# Redesigning a minibinder against a methyl-accepting transducer protein

The target was the methyl-accepting transducer domain-containing protein of Hansschlegelia quercus.

Target sequence: MNGSIDQILKTLKTLRLLSLNARIEAARANEHGAGFSVVAQEMMGLANAGETVTRAIENELARLNDAIRL

Starting binder: MSKPSKAEKKVMKRVVLALEQIENIMDDFSDEELEALDSRIEYIAYLAEAVANGLDPEAVPALPPPPKFKNRAEAREFFERVRRRVRRIID

The predicted pose of the binder on its target:
């Protein structure tokens, strides 16, 4: 679980960077590259949504740790 | 079918690598967590396939909704097919 959260955050960061780079390169590309810029924009949305889910998990774990301290 | 330019291939290669990361996400999240992401994942795969086939991205909202995945294995197989199709265009 803890190692899984770190791996998830790294995977989401990589997805975000690849998506950003694809959008930057699409600005130099012809019409076909512009189409994939739209795909990259949606992938950035997924990365943002995935981070929100991951942060919710981290917060829940922190609350559980506080509750277990008896 | 026209071949992509070097600049377009670079964009598509980054998209292929990003699709691989989405497959890793499907392995790393629980089924409950994936359910929260399902609509985005389905849309991305559908959009990537449509664009790879030369569809105008402005026409994508008029397309039928993508099929829902019944399980994680089905979703991963669909993404692998899309990724291979995009890579084939690059090669």
């Amino acid at each position: 679980m803890n190692g899984s959260i770190d791996q998830i955050l790294k995977t989401l960061k990589t997805l975000r960077l690849l998506s950003l780079n694809a959008r930057i390169e699409a600005a130099r590309a012809n019409e076909h590259g512009a189409g994939f810029s739209v795909v990259a924009q949606e992938m950035m949305g997924l990365a943002n949504a995935g981070e929100t889910v991951t942060r919710a998990i981290e917060n829940e774990l922190a609350r559980l740790n506080d509750a277990i301290r008896l | 079918m026209s071949k992509p330019s070097k600049a377009e291939k670079k964009v598509m290669k980054r998209v292929v690598l990003a699709l691989e990361q989405i497959e890793n996400i499907m392995d790393d999240f629980s089924d409950e967590e994936l359910e929260a992401l399902d609509s985005r994942i389905e849309y991305i795969a559908y959009l990537a396939e449509a664009v790879a086939n030369g569809l105008d991205p402005e026409a994508v909202p008029a397309l039928p909704p993508p099929p829902k995945f019944k399980n994680r294995a089905e979703a991963r197989e669909f993404f692998e097919r899309v990724r291979r199709r995009v890579r084939r265009i690059i090669d």

Every structure and binding effect described here was predicted by computation, not measured.

## Round 1: L37->A

L37, in the binder's second helix, lay against target L46, A49 and G50. Cutting it back to alanine rendered the binder far less sticky in the prediction, and the starting design remained the parent. The variant could not be placed reliably on the target. Alanine and glycine leave a low spot on a helix surface, and leucine's reach was probably needed to fill it.

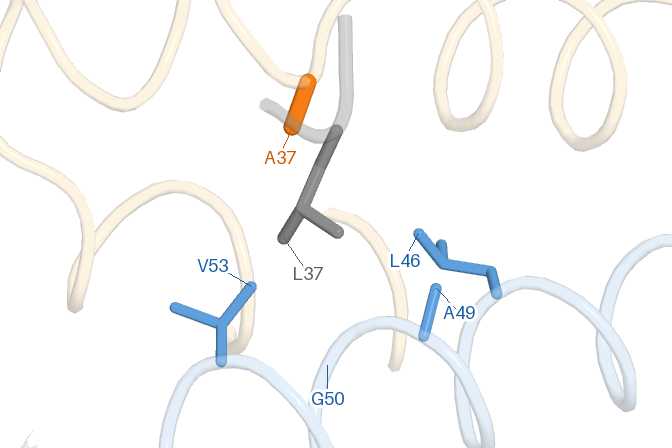
L37->A overlaid on the parent's pose, with the old side chain gray, the new one orange, and target L46, A49, G50 and V53 blue. Here and below, any dashes link polar atoms that lie close in one sampled model; the text goes by what most predictions agree on, which may be fewer bonds.

## Round 2: E8->M/L19->Y

In the binder's first helix, E8 rested on target H32 and hydrogen-bonded to its backbone, while L19 touched target M43. With both changes, the predicted hold was much looser, and no dependable binding mode emerged. Methionine could not have replaced glutamate's hydrogen bond, and tyrosine may have been too bulky, but the round did not separate the two effects.

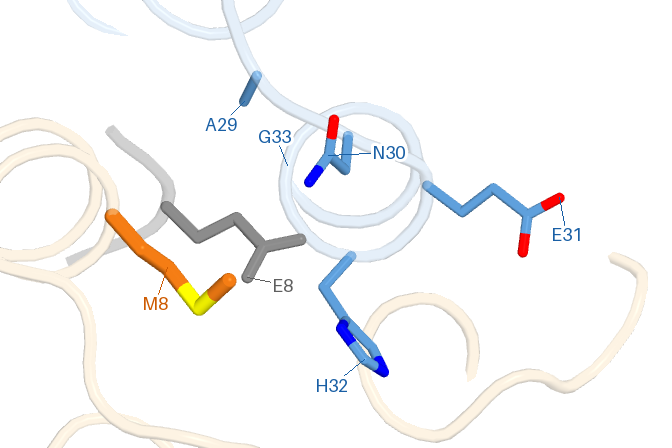
E8->M overlaid on the parent's pose, beside target A29, N30, E31, H32 and G33.

## Round 3: E33->Q/A52->P

Binder E33, in helix 2, contacted target I57, and binder A52, in helix 3, just grazed target F36. The variant was predicted to underperform the parent badly, and its position on the target was uncertain. Proline lacks the amide hydrogen that a helix uses, making it the natural suspect, although the lost charge at position 33 could also have mattered.

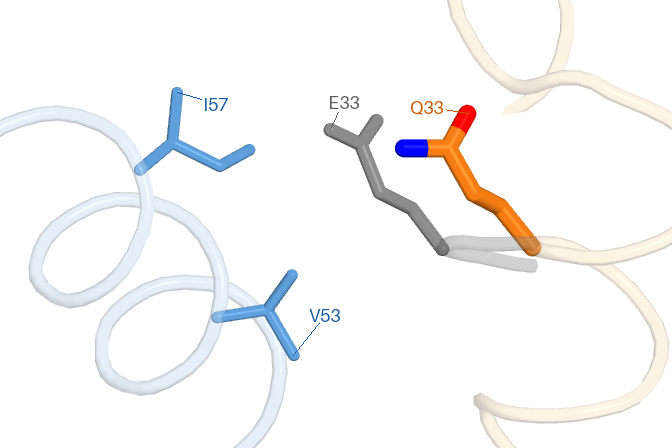
E33->Q superimposed on the parent's pose, with target V53 and I57.

## Round 4: L17->F

L17, in the binder's first helix, made a leucine-to-leucine contact with target L18. Relative to the parent, phenylalanine made the modelled interaction much weaker. There was no trustworthy complex to inspect. Both residues are hydrophobic, so the trouble may have been shape, with a rigid ring fitting poorly where a branched chain had sat.

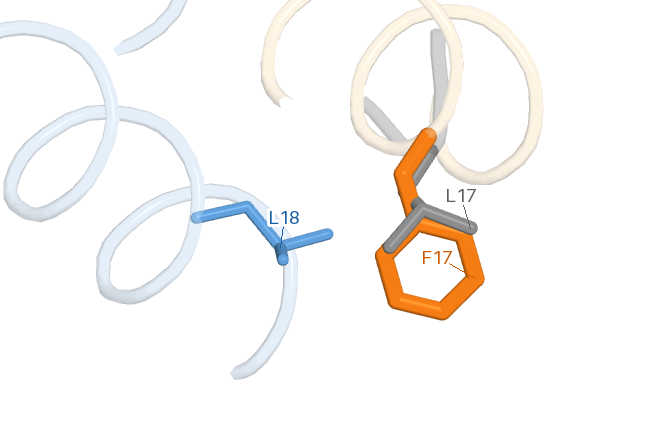
L17->F on the binder, next to target L18.

## Round 5: R40->D

Binder R40, in helix 3, stretched across target G45, L46 and A49. Aspartate left the binder with far less predicted affinity and no well-defined docking position. Those target residues are uncharged, so arginine was probably contributing its long aliphatic stem. Aspartate would have shortened that reach and brought a charge close to a nonpolar surface.

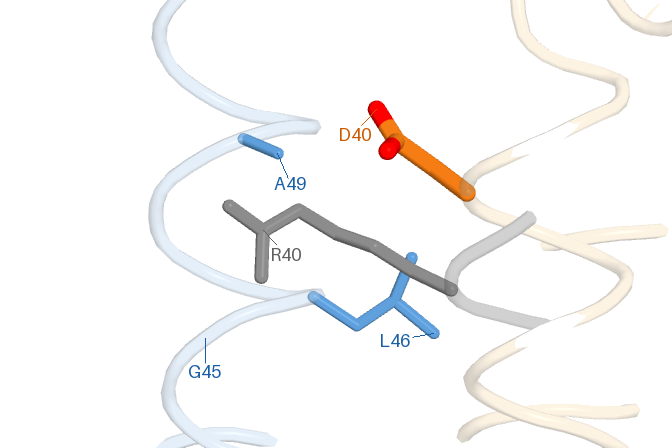
R40->D laid onto the parent's pose, facing target G45, L46 and A49.

## Round 6: A18->M

A18, in the binder's first helix, sat against target L18 and M43. The computed effect of methionine was a much looser hold, with no credible bound arrangement. An alanine that already touches its neighbours often has little room to spare, and the longer side chain likely kept the helices apart.

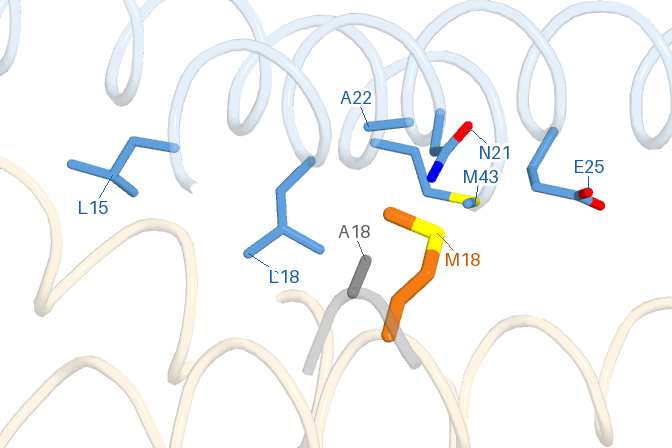
A18->M among target L15, L18, N21, A22, E25 and M43.

## Round 7: L19->Y

This change from round 2 now came alone, replacing the helix 1 leucine that touched target M43. The binder was predicted to fall far short of the parent and could not be docked with confidence. Tyrosine was therefore enough to do the damage, perhaps through its bulk or a buried hydroxyl. The effect of E8->M by itself remained unknown.

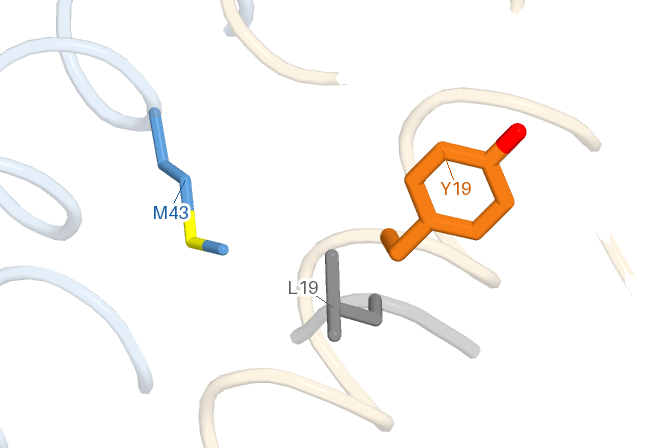
L19->Y overlaid on the parent's pose, near target M43.

## Round 8: S39->E

S39, in the binder's third helix, had no consistent contact with the target. Compared with the parent, glutamate made the predicted interaction much weaker and left the binding mode unresolved. The contacts did not explain this result.

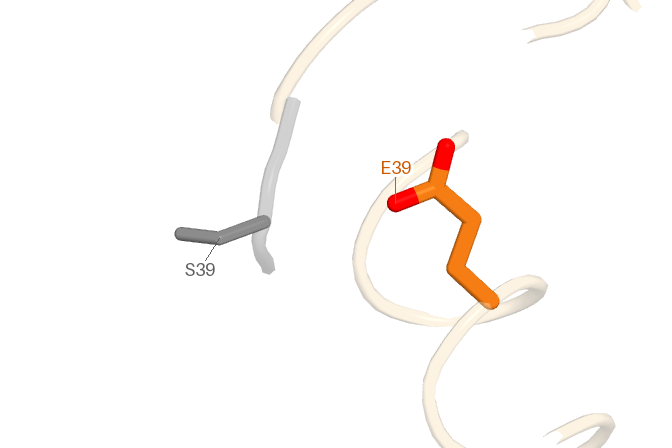
S39->E superimposed on the parent's pose, with no target residue near enough to draw.

## Round 9: A18->G

Here binder A18 lost the methyl group that met target L18 and M43. In the model, glycine rendered the binder stickier, and this variant became the parent.

G18 only brushed target L15, L18 and M43. Along the same helix, binder V11 gained contact with target F36, and binder V15 with target V39. Meanwhile binder L19 and I22 came away from target M43, and binder P57 from target V38. Glycine usually costs helix stability, but removing the methyl may have let the helix settle more favorably. Tight space here would also account for the methionine result.

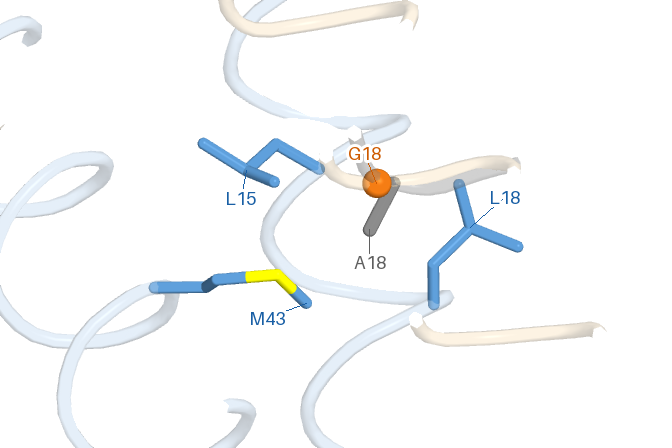
A18->G opposite target L15, L18 and M43.

## Round 10: I25->L

In the new parent, I25 of helix 1 rested on target L12. With leucine, the predicted hold tightened, and the change was carried forward alongside G18.

L25 reached target I8 and T11 as well as L12. In helix 2, binder E32 picked up target I57, while binder E33 met target V53 and hydrogen-bonded to T54. Moving the side chain's branch away from the backbone probably improved the fit, and leucine's greater liking for helices may have helped.

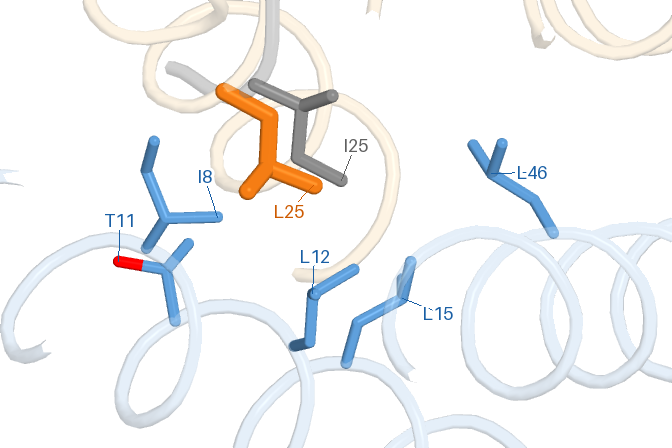
I25->L with target I8, T11, L12, L15 and L46.

## Round 11: L47->I/A52->W

Both changes lay in the binder's third helix, where L47 covered target V38, V39 and E42, and A52 sat at the fringe of target F36. The variant was computed to bind far less well than the parent and had no reliable placement. Isoleucine's branching may have spoiled the packing, or tryptophan may have crowded F36, but neither was tested alone.

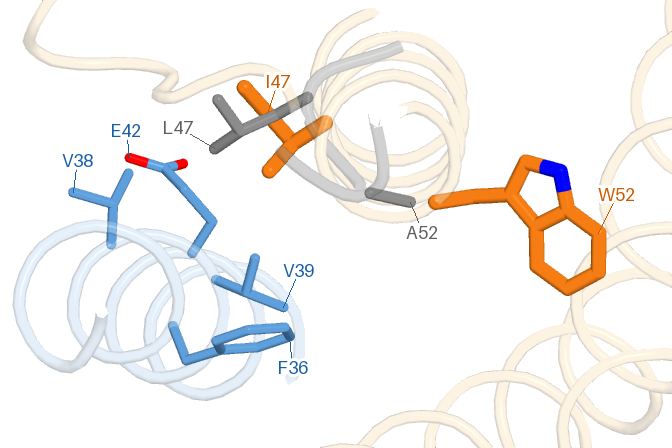
L47->I/A52->W beside target F36, V38, V39 and E42.

## Round 12: K10->W/I22->V

In the binder's first helix, K10 lay against target E25, and I22 against target L15 and L46. Relative to the parent, the pair made the predicted interaction much weaker.

W10 kept target E25 and added N21, while V22 retained the isoleucine's partners. Binder E8 gained contact with target A29 and N30, including a hydrogen bond to the N30 backbone, but binder L25 lost target I8. The added contacts may have been outweighed by thinner hydrophobic packing, or by removing a positive charge beside target E25.

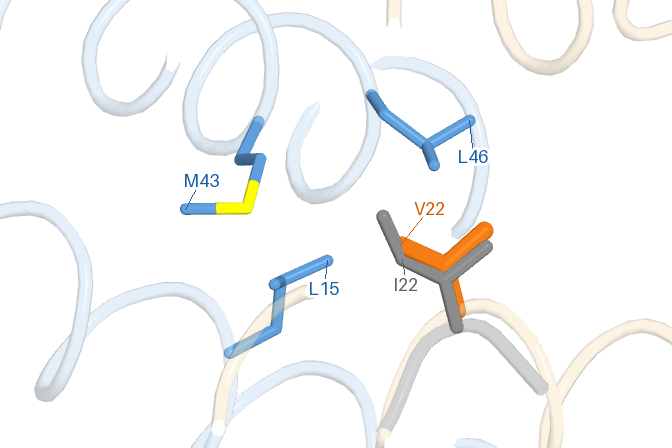
I22->V near target L15, M43 and L46.

## Round 13: V15->A/D28->S

Also in helix 1, binder V15 contacted target F36 and V39, and binder D28 touched target I8. Together, the changes rendered the modelled binder far less sticky. S28 still met target I8, whereas A15 kept target F36 but no longer reached V39. That gap in the hydrophobic packing was a plausible cause, though a contribution from serine could not be excluded.

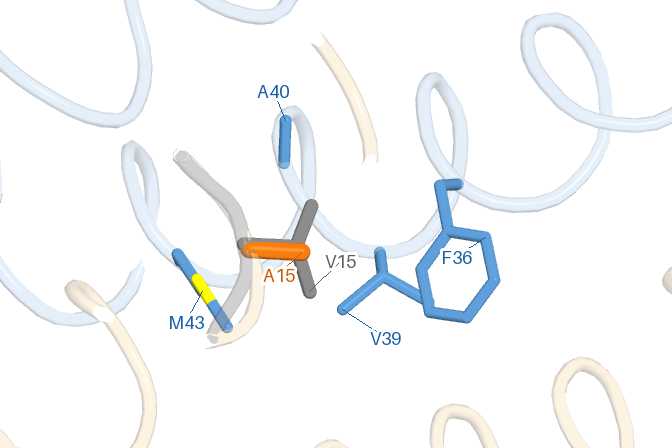
V15->A facing target F36, V39, A40 and M43.

## Round 14: L37->T

Binder L37 still lay over target L46, A49 and G50. Threonine loosened the predicted hold greatly, and no convincing complex formed. Like alanine in round 1, it was probably too short for this shallow patch, and it also brought a hydroxyl to a nonpolar site.

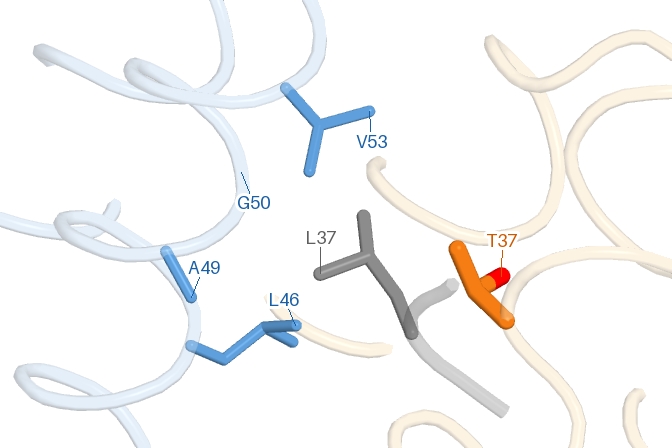
L37->T laid onto the parent's pose, with target L46, A49, G50 and V53.

## Round 15: A7->L/M12->F

Early in the binder's first helix, A7 sat on target A29, and M12 on target F36. The binder with both changes trailed the parent by a wide margin in predicted binding. L7 merely skimmed target R28 and A29, F12 stayed on target F36, and binder V15 lost target V39. Extra bulk at either position may have shifted the helix out of its seat.

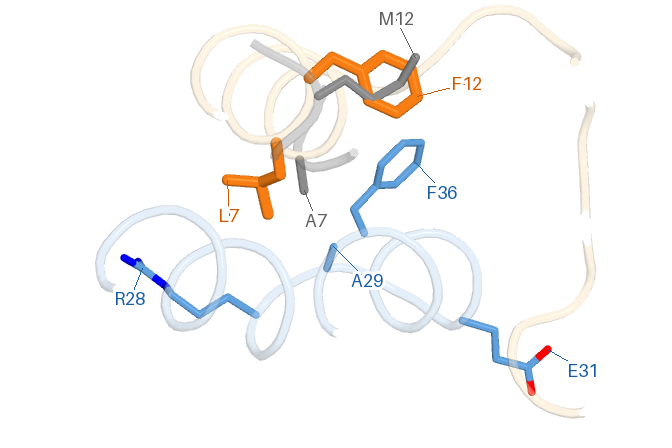
A7->L/M12->F beside target R28, A29, E31 and F36.

## Round 16: E8->D/I44->V

In this parent, E8 of helix 1 had no persistent target contact, while I44 of helix 3 lay against target E42, M43 and L46. Shortening both side chains made the predicted interaction stronger, and the variant became the parent.

D8 nestled against target N30, H32 and G33, hydrogen-bonding to the backbone of N30 and G33. Nearby, binder S2 formed hydrogen bonds with target E31 and H32, and binder P4 settled on H32. V44 kept the isoleucine's partners, although binder R40 lost target G45. The new contacts suggested that the shorter carboxylate helped anchor the binder's N-terminus at the target's turn, but valine could have shared in the gain.

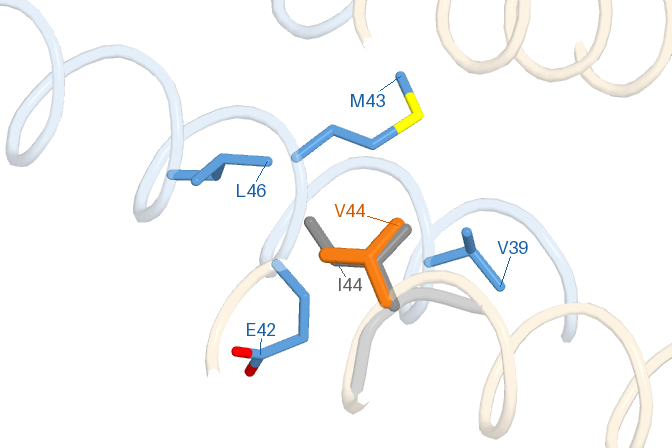
I44->V against target V39, E42, M43 and L46.

## Round 17: V51->A

V51, in the binder's third helix, covered target G35, F36 and V39. Alanine rendered the binder much less sticky in the prediction, so the parent was kept. A51 made only glancing contact with target V39. Binder L47 also lost target V38 and V39, and binder K10 lost target E25, suggesting that valine had supported packing well beyond its own site.

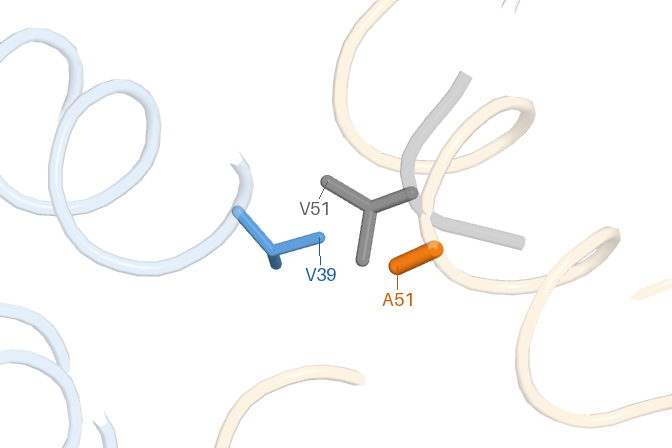
V51->A near target V39, with the parent laid onto the variant's pose.

## The final design

The best design came from round 16 and carried E8->D/A18->G/I25->L/I44->V. It was predicted to bind far better than the starting binder, with a confidently modelled interface.

Final binder: MSKPSKADKKVMKRVVLGLEQIENLMDDFSDEELEALDSRIEYVAYLAEAVANGLDPEAVPALPPPPKFKNRAEAREFFERVRRRVRRIID

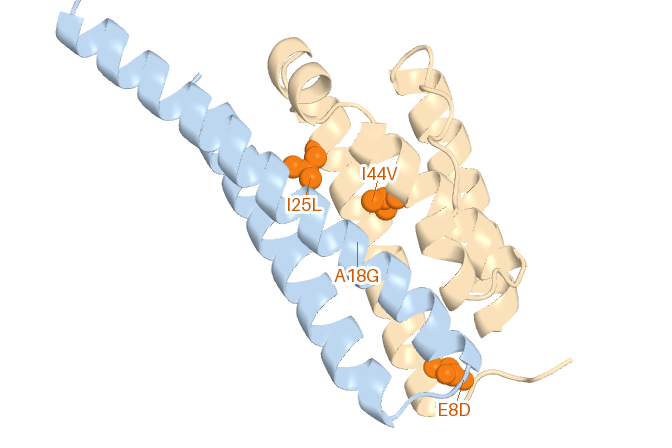
The whole final complex, with the target pale blue, the binder pale orange, and the side chains that differ from the start as orange spheres.

## What this target wants from a binder

The predictions favored a closely fitted, largely aliphatic face along the target's helices. Binder V11, M12, V15 and V51 gathered around target F36, with binder L47 on the neighbouring V38 and V39. Binder I22, L37, I41, V44 and the side chain of R40 surrounded target L46. Single changes supported keeping leucine at binder positions 17, 19 and 37, valine at 51, and a long residue such as arginine at 40.

They also favored glycine at binder position 18, where space appeared tight, and leucine at 25, spanning target I8, T11 and L12. Hydrogen bonds lay at the ends of the interface, from binder E33 to target T54, and from binder S2 and D8 to the target's turn at N30 to G33. Aspartate at 8 was tested only together with valine at 44.

On the binder, the predictions argued against shrinking L37 or V51, placing aromatic rings at 17 or 19, adding bulk at 18, and introducing acidic residues at 39 or 40. Larger side chains at 7, 10, 12 and 52, and smaller ones at 15 and 22, also fared poorly, though only in pairs that left the cause open. Every predicted gain came from trimming or reshaping side chains without enlarging them.